# A nanobody against the acyl carrier protein AcpXL

Our target was AcpXL, an acyl carrier protein from Pseudomonadota: MTEEDIRAVFINELVKIAPDLDAQDIGEDERLQDDLGLDSMDILNLVAALHKAFGVSIPEPDYPKIATTRLAVSYLQEMQA

Our starting binder was this nanobody: QVQLQESGGGLVQPGGSLTLSCAASGYDDNINSSGWFRQAPGKENEGVAAIIVVTGSTTYADSVKGRFTISRDNAKDTVYLRMNSLKPEDTAIYYCASSYTVRFPLALYKYWGQGTQVTVSS

Here is the predicted structure of the unmutated complex.
Amino acid sequence: MTEEDIRAVFINELVKIAPDLDAQDIGEDERLQDDLGLDSMDILNLVAALHKAFGVSIPEPDYPKIATTRLAVSYLQEMQA
Amino acid sequence: QVQLQESGGGLVQPGGSLTLSCAASGYDDNINSSGWFRQAPGKENEGVAAIIVVTGSTTYADSVKGRFTISRDNAKDTVYLRMNSLKPEDTAIYYCASSYTVRFPLALYKYWGQGTQVTVSS
């Protein structure tokens, strides 16, 4: 998978969790909780959705490593290798 | 829930072409990929091609690269497999499948079609 594929699938899953977000307005360095307004339940649902979509399990100690789109894409790319 | 139905299989001579279709009905917002699998007599099921729903990016088994093309028509919820330069070893039942994951071919596939026979013989 290319980085662009990972990003597009990630953003698609994020928008399903938080449907008030516009996919084209999500900046790579915007923080999911602090900037985009996701709460802890949204993060849990996102982690579950990413496990479905990518086959990647994200344990709670790793949640800081997916705190932005840029970080999450890097995490997913590395964990699929 | 999604139901998948394949069509377009048949008998073709070596070097010939066929296009398979897979019509989807129903809805599952969690589907992230569609793909084609095949099973020849006495062999295990193998992945042939897959396409990522949101991006249209494709992946192929090495044995079919350059000969087969997967595509998707989002408006019709239909996935296609164009098969060119067919060989006797391509003879198999071809299955359409869809998955929650973008991984291929090591994914669990949630929905499967009933299969369509492709026979390549002189």

Every structure and effect on binding here was a model's prediction, a plausible guess that nobody measured. Residues are numbered sequentially along each chain, without an antibody numbering scheme.

The site had two parts: the target's first helix, from D5 to K16, with M1 on the loop before it, and a helical stretch at K52, A53 and F54. In the binder's CDR1, D29 made a backbone hydrogen bond to target K16, and N32 bonded to E13. In CDR2, I52 and V54 lay against the start of the chain and the first helix, while T55 and S57 hydrogen-bonded to target D5. CDR3, from Y100 to R103, covered the other stretch.

A script chose the mutations, all in the binder, and applied each step to the running best.

## CDR2 and its flanking loops

We began with I52L and R103K. This variant was predicted to engage the target more strongly than the starting design did. Isoleucine had packed against target M1 and D5, whereas leucine kept only D5. Arginine had rested on target F54, whereas lysine only grazed F54 and Q80. Binder V54 also lost target V9. These thinner contacts did not explain the gain, but both mutations were carried forward.

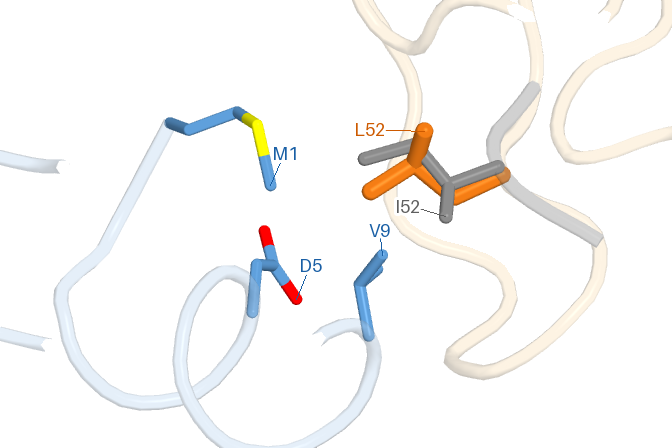
I52L near target M1, D5 and V9, with the old side chain gray, the new one orange and target residues blue. Here and below, any dashes link polar atoms that lie close in one sampled model; the text follows the consensus of the predictions, so the two can differ.

Swapped into the running best, L52D and T55N severely impaired predicted binding, and the model could no longer place the binder reliably. Leucine had packed on target D5, and threonine had both packed on it and hydrogen-bonded to it. Aspartate probably put one negative charge against another, and asparagine may have missed threonine's bonding geometry.

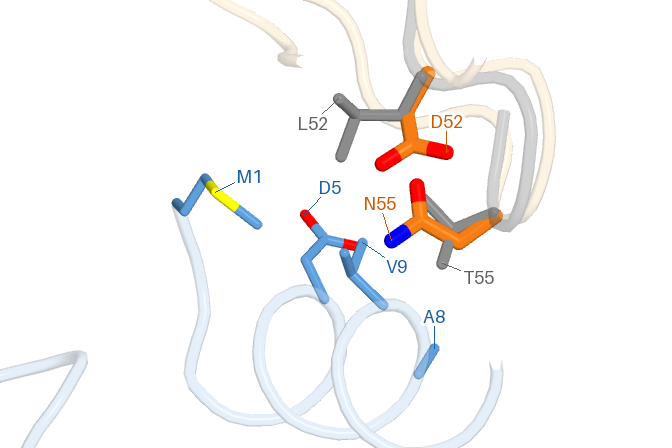
T55N and L52D, laid onto the earlier pose, near target M1, D5, A8 and V9.

With V54W and K103I, expected affinity fell sharply, leaving no dependable pose. The binder's valine had sat against target A8 and N12, where a tryptophan may simply have been too large. The lysine had made little contact, though its replacement could also have mattered.

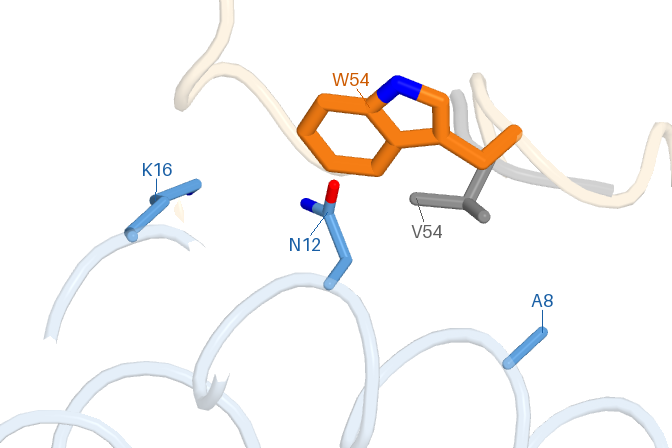
V54W, laid onto the earlier pose, near target A8, N12 and K16.

The N32S and S57T substitutions greatly reduced predicted affinity, and the binder's placement became uncertain. Both touched hydrogen bonds, from N32 to target E13 and from S57 to target D5. Serine may have been too short to replace asparagine, and threonine's extra methyl may have turned its hydroxyl away.

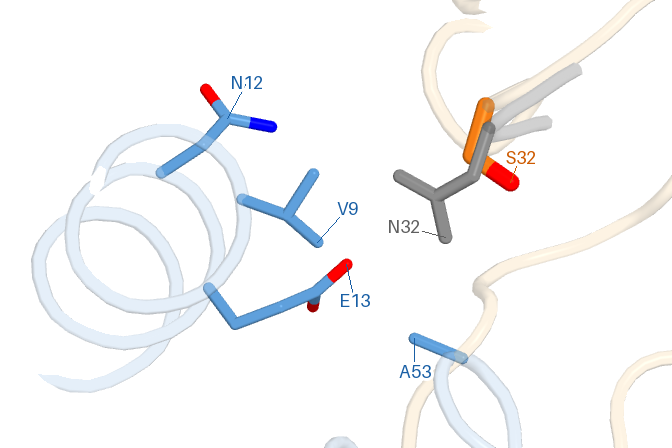
N32S, laid onto the earlier pose, near target V9, N12, E13 and A53.

The L52F and Y100E variant engaged the target far less strongly in the model, with no convincing arrangement. Phenylalanine perhaps crowded target D5, where leucine had fitted. Tyrosine had packed against target K52. You might expect glutamate to suit a lysine, but it gave up the ring's broad surface, and opposite charges did not rescue this pair.

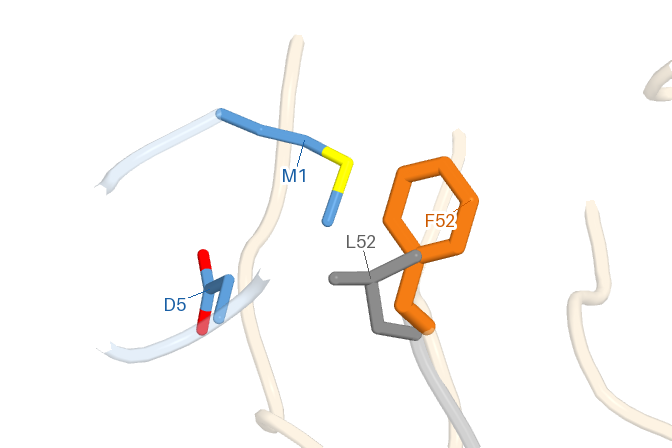
L52F, laid onto the earlier pose, near target M1 and D5.

## CDR1 and CDR3 around target K52 to F54

Next came N32V and K103Y, which badly impaired computed binding and left the pose unresolved. Valine had no side-chain group to continue asparagine's hydrogen bond with target E13. Tyrosine put a bulky ring where lysine had only brushed target F54 and Q80. Either could have been responsible.

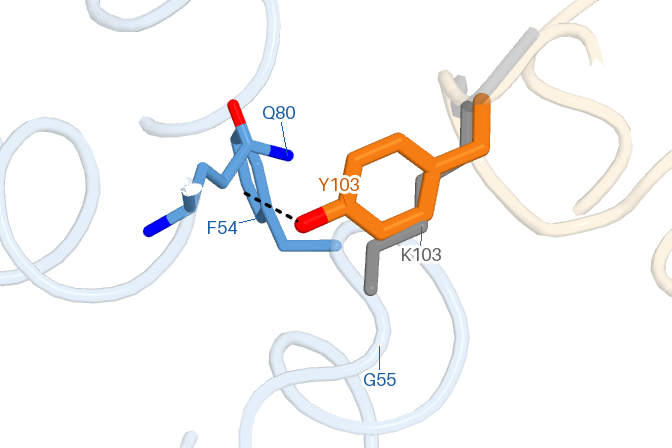
K103Y near target F54, G55 and Q80.

With T101K and V102R, predicted affinity dropped steeply, and no trustworthy complex emerged. T101 had hydrogen-bonded to the backbone of target A53. V102 had made a backbone-to-backbone bond with that same residue while nestling among target M1, V9 and F54. A long, charged arginine was probably ill suited to that greasy pocket, and lysine may have been repelled by target K52.

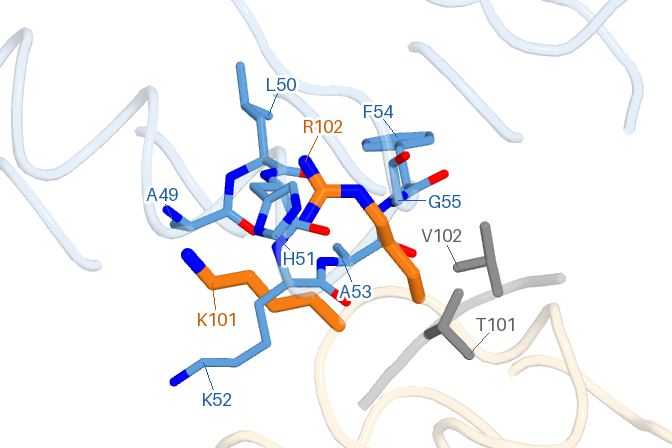
V102R and T101K, laid onto the earlier pose, beside target A49 through G55.

The N30D and A107P substitutions enhanced predicted affinity. Asparagine had merely packed on target K52. Aspartate, nearly the same shape but negatively charged, kept that packing and formed salt bridges with target K16 and K52. Position 107 had no lasting target contact before or after. The bridges were the likelier explanation, although proline might have stiffened CDR3. Both mutations joined the running best.

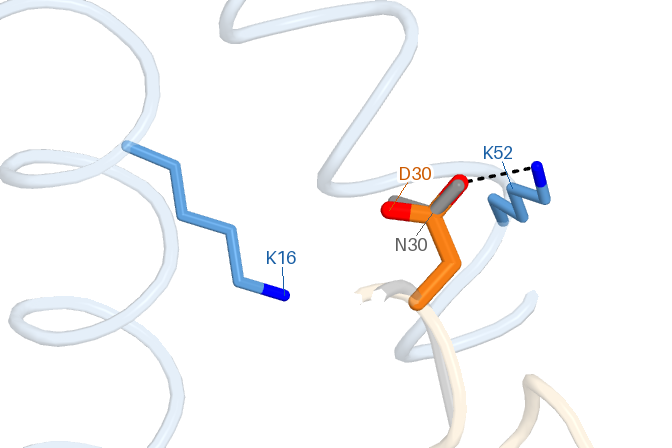
N30D with target K16 and K52.

The variant with D30N and L52I, two reversions, was predicted to engage the target less strongly than the running best did. Asparagine lost the salt bridges and only skimmed both target lysines. Isoleucine regained target M1, and binder V54 regained V9, yet the extra packing did not compensate. That fitted a useful charge at position 30, without isolating it.

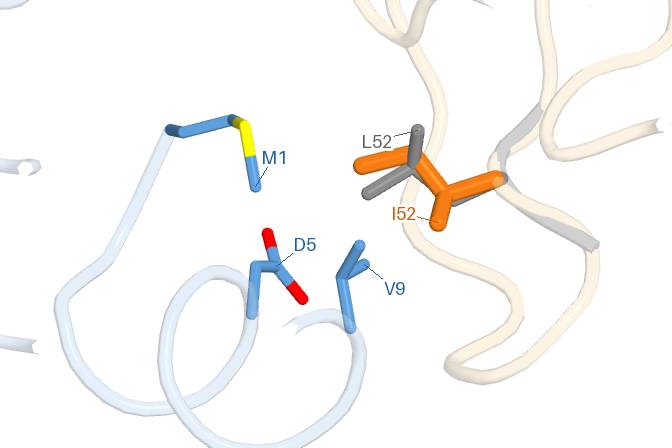
L52I near target M1, D5 and V9.

## Target D5 and the face of K52

Put into the running best, T55I and Y100N strongly impaired modelled binding, and the binder found no settled position. Isoleucine kept threonine's branching but lacked the hydroxyl that had bonded to target D5. Asparagine offered much less surface than tyrosine to lay against target K52. Both losses plausibly contributed.

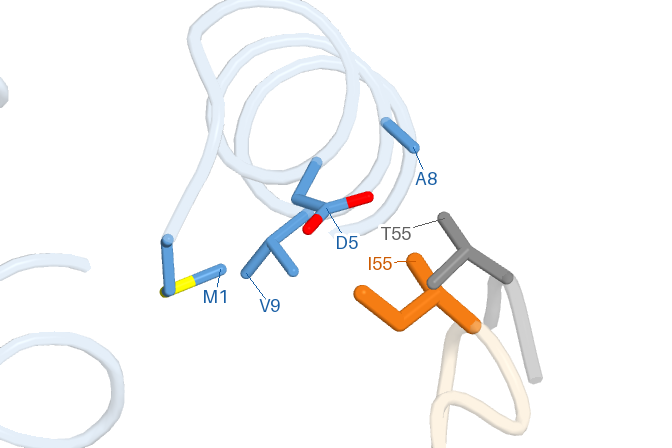
T55I near target M1, D5, A8 and V9.

With Y100L and K103P, expected affinity decreased greatly, again without a credible pose. Leucine was hydrophobic but could not present a flat ring to target K52. Lysine had only lightly touched target F54, G55 and Q80, but proline restricts the backbone and may have distorted the loop beside binder V102.

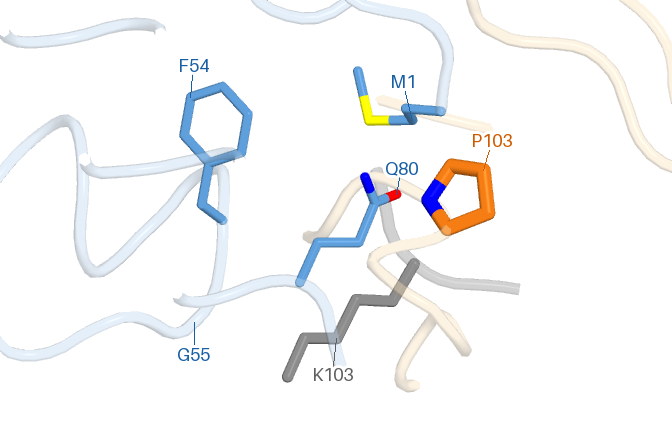
K103P near target M1, F54, G55 and Q80.

The L52Y and T55E substitutions cut predicted affinity heavily, and the model could not settle on a complex. Both original residues had leaned on target D5. Tyrosine probably needed more room than leucine, and glutamate replaced a hydrogen-bond donor with a charge likely to repel that aspartate.

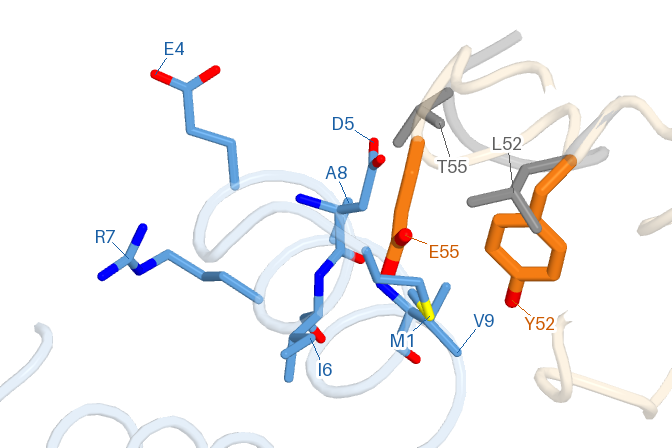
T55E and L52Y, laid onto the earlier pose, near target M1 and E4 through V9.

The L52I and Y100F variant engaged the target far less strongly in the prediction. Notice how little seemed to change: isoleucine still packed on target D5, phenylalanine still packed on target K52, and binder V54 picked up V9. However, binder D30 lost its salt bridge to target K16. Tyrosine's hydroxyl may have helped position the loops, but the contacts did not fully explain so large a drop.

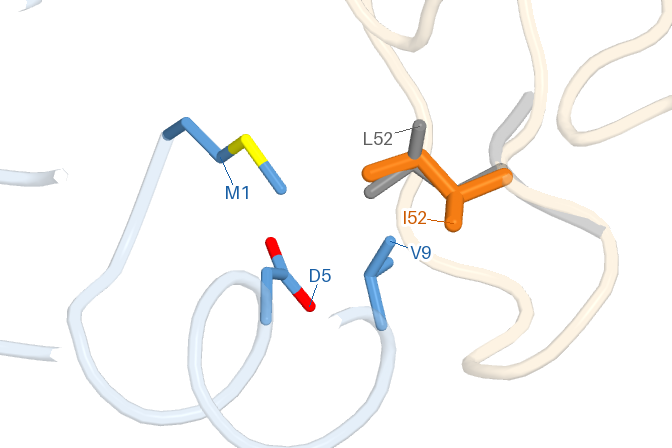
L52I beside target M1, D5 and V9.

## Target A53 and its surroundings

Introduced together, N32D and V102I severely weakened predicted binding, leaving no reliable placement. Aspartate brought a negative charge to where asparagine had bonded to target E13, itself an acid. Isoleucine added just one carbon to valine, but the pocket of target M1, V9 and F54 may have had no room to spare.

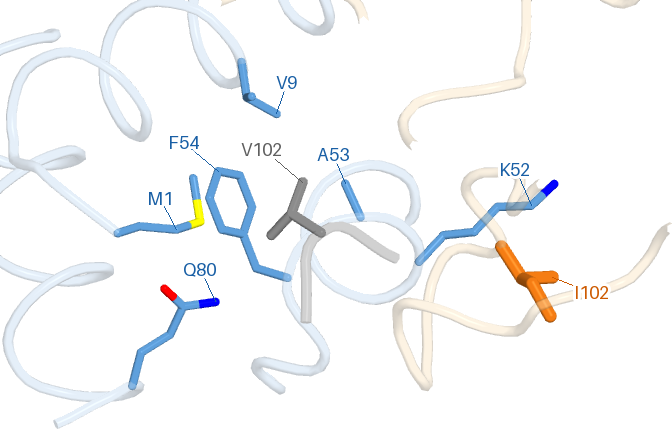
V102I, laid onto the earlier pose, near target M1, V9, K52, A53, F54 and Q80.

With T55K and T101F, computed affinity fell a long way, and the pose was again uncertain. Each removed a hydrogen-bonding threonine, one facing target D5 and the other the backbone of target A53. Lysine could in principle pair with D5, but was perhaps too long, while phenylalanine may have crowded the target's backbone.

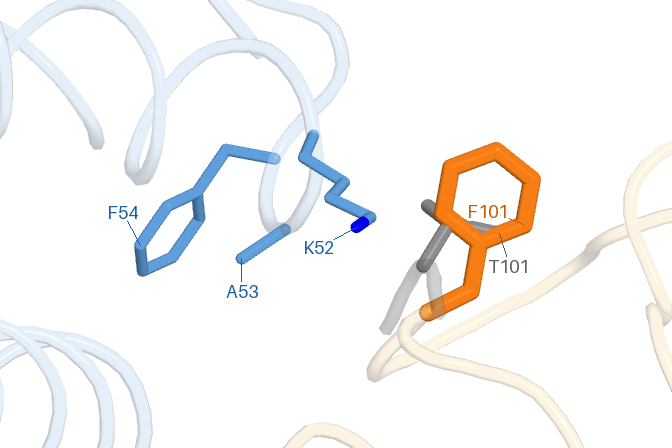
T101F, laid onto the earlier pose, near target K52, A53 and F54.

The T101S and P105E substitutions raised predicted affinity. Serine gave up threonine's hydrogen bond to target A53 and only grazed K52 and A53. Position 105 made no steady contact as either residue. Binder V54 regained target V9, while binder D30 stopped packing on K52 and came close to the like-charged E13. The contacts offered no clear explanation, though CDR3 may have settled differently. Both mutations were kept.

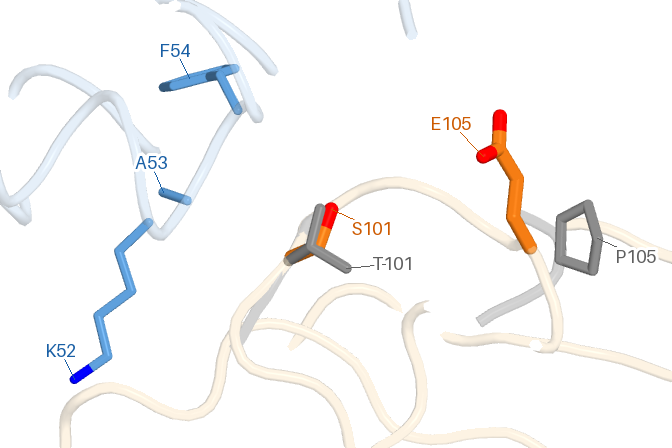
T101S and P105E, with target K52, A53 and F54.

The N32F and V102F variant was predicted to engage the target far less strongly, and had no well-defined pose. By now N32 only brushed target V9, E13 and A53, while V102 packed against M1, V9, A53 and F54. Two large rings aimed at this shared region probably overfilled it.

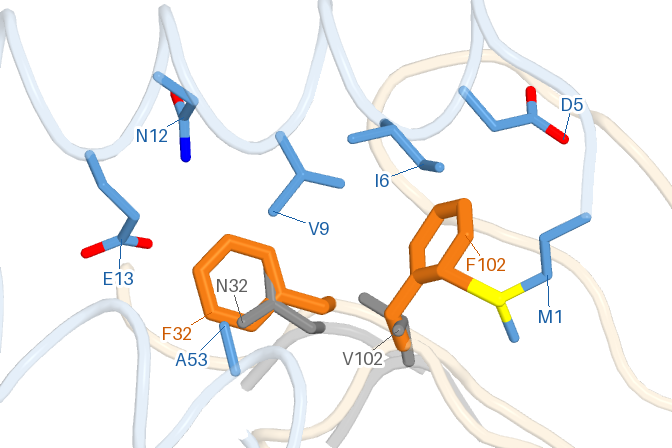
V102F and N32F near target M1, D5, I6, V9, N12, E13 and A53.

Swapped into the running best, S57K and Y100D greatly impaired predicted binding. Lysine replaced serine's hydrogen bond to target D5 with packing and a salt bridge. Aspartate, however, hardly reached target K52 or A53, where tyrosine had packed on K52. Binder L52 lost D5, and binder D30 moved away from E13 and lost its bridge to K16. The new salt bridge apparently could not offset those losses.

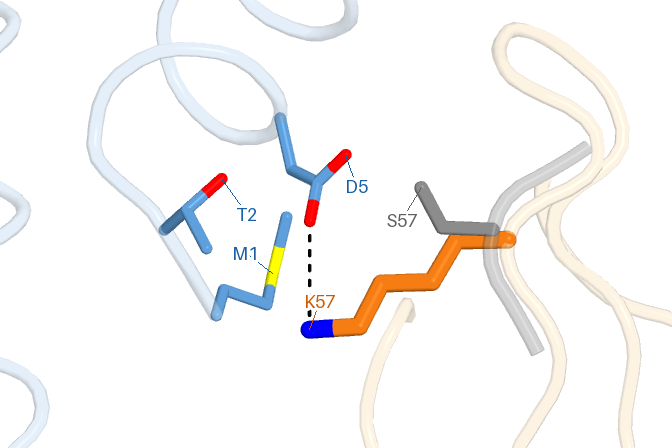
S57K near target M1, T2 and D5.

## The whole interface

The best design overall carried N30D, I52L, T101S, R103K, P105E and A107P. It was predicted to bind far better than the start, with a confidently modelled interface.

Its sequence was: QVQLQESGGGLVQPGGSLTLSCAASGYDDDINSSGWFRQAPGKENEGVAAILVVTGSTTYADSVKGRFTISRDNAKDTVYLRMNSLKPEDTAIYYCASSYSVKFELPLYKYWGQGTQVTVSS

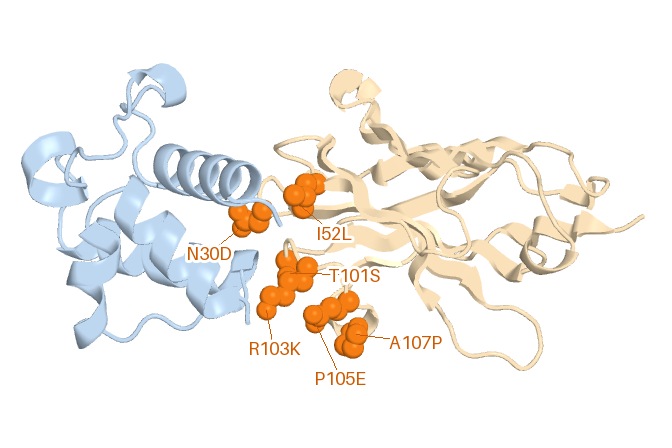
The final complex, with the target pale blue, the binder pale orange and side chains that differ from the start as orange spheres.

So what did this target want? Mutations always came in pairs, so each preference remains an inference. In CDR1, the predictions favored an aspartate at binder position 30, bridging target K16 and K52, alongside the backbone bond from D29. They also favored keeping N32, even once its contacts had become faint.

In CDR2, they favored compact hydrophobic residues: L52 against target M1 and D5, and V54 against A8, V9 and N12. The small hydroxyl side chains of T55 and S57 suited target D5.

In CDR3, they favored tyrosine at 100 against target K52, a small polar residue at 101, and valine at 102, filling the pocket of M1, V9, A53 and F54 while its backbone bonded to A53. K103, E105 and P107 came with predicted gains but had no clear contact role.

The predictions argued against acids facing target D5 or in place of binder N32, extra bulk at binder positions 52, 54, 101 and 102, and trading Y100 for a charge merely because a lysine lay opposite.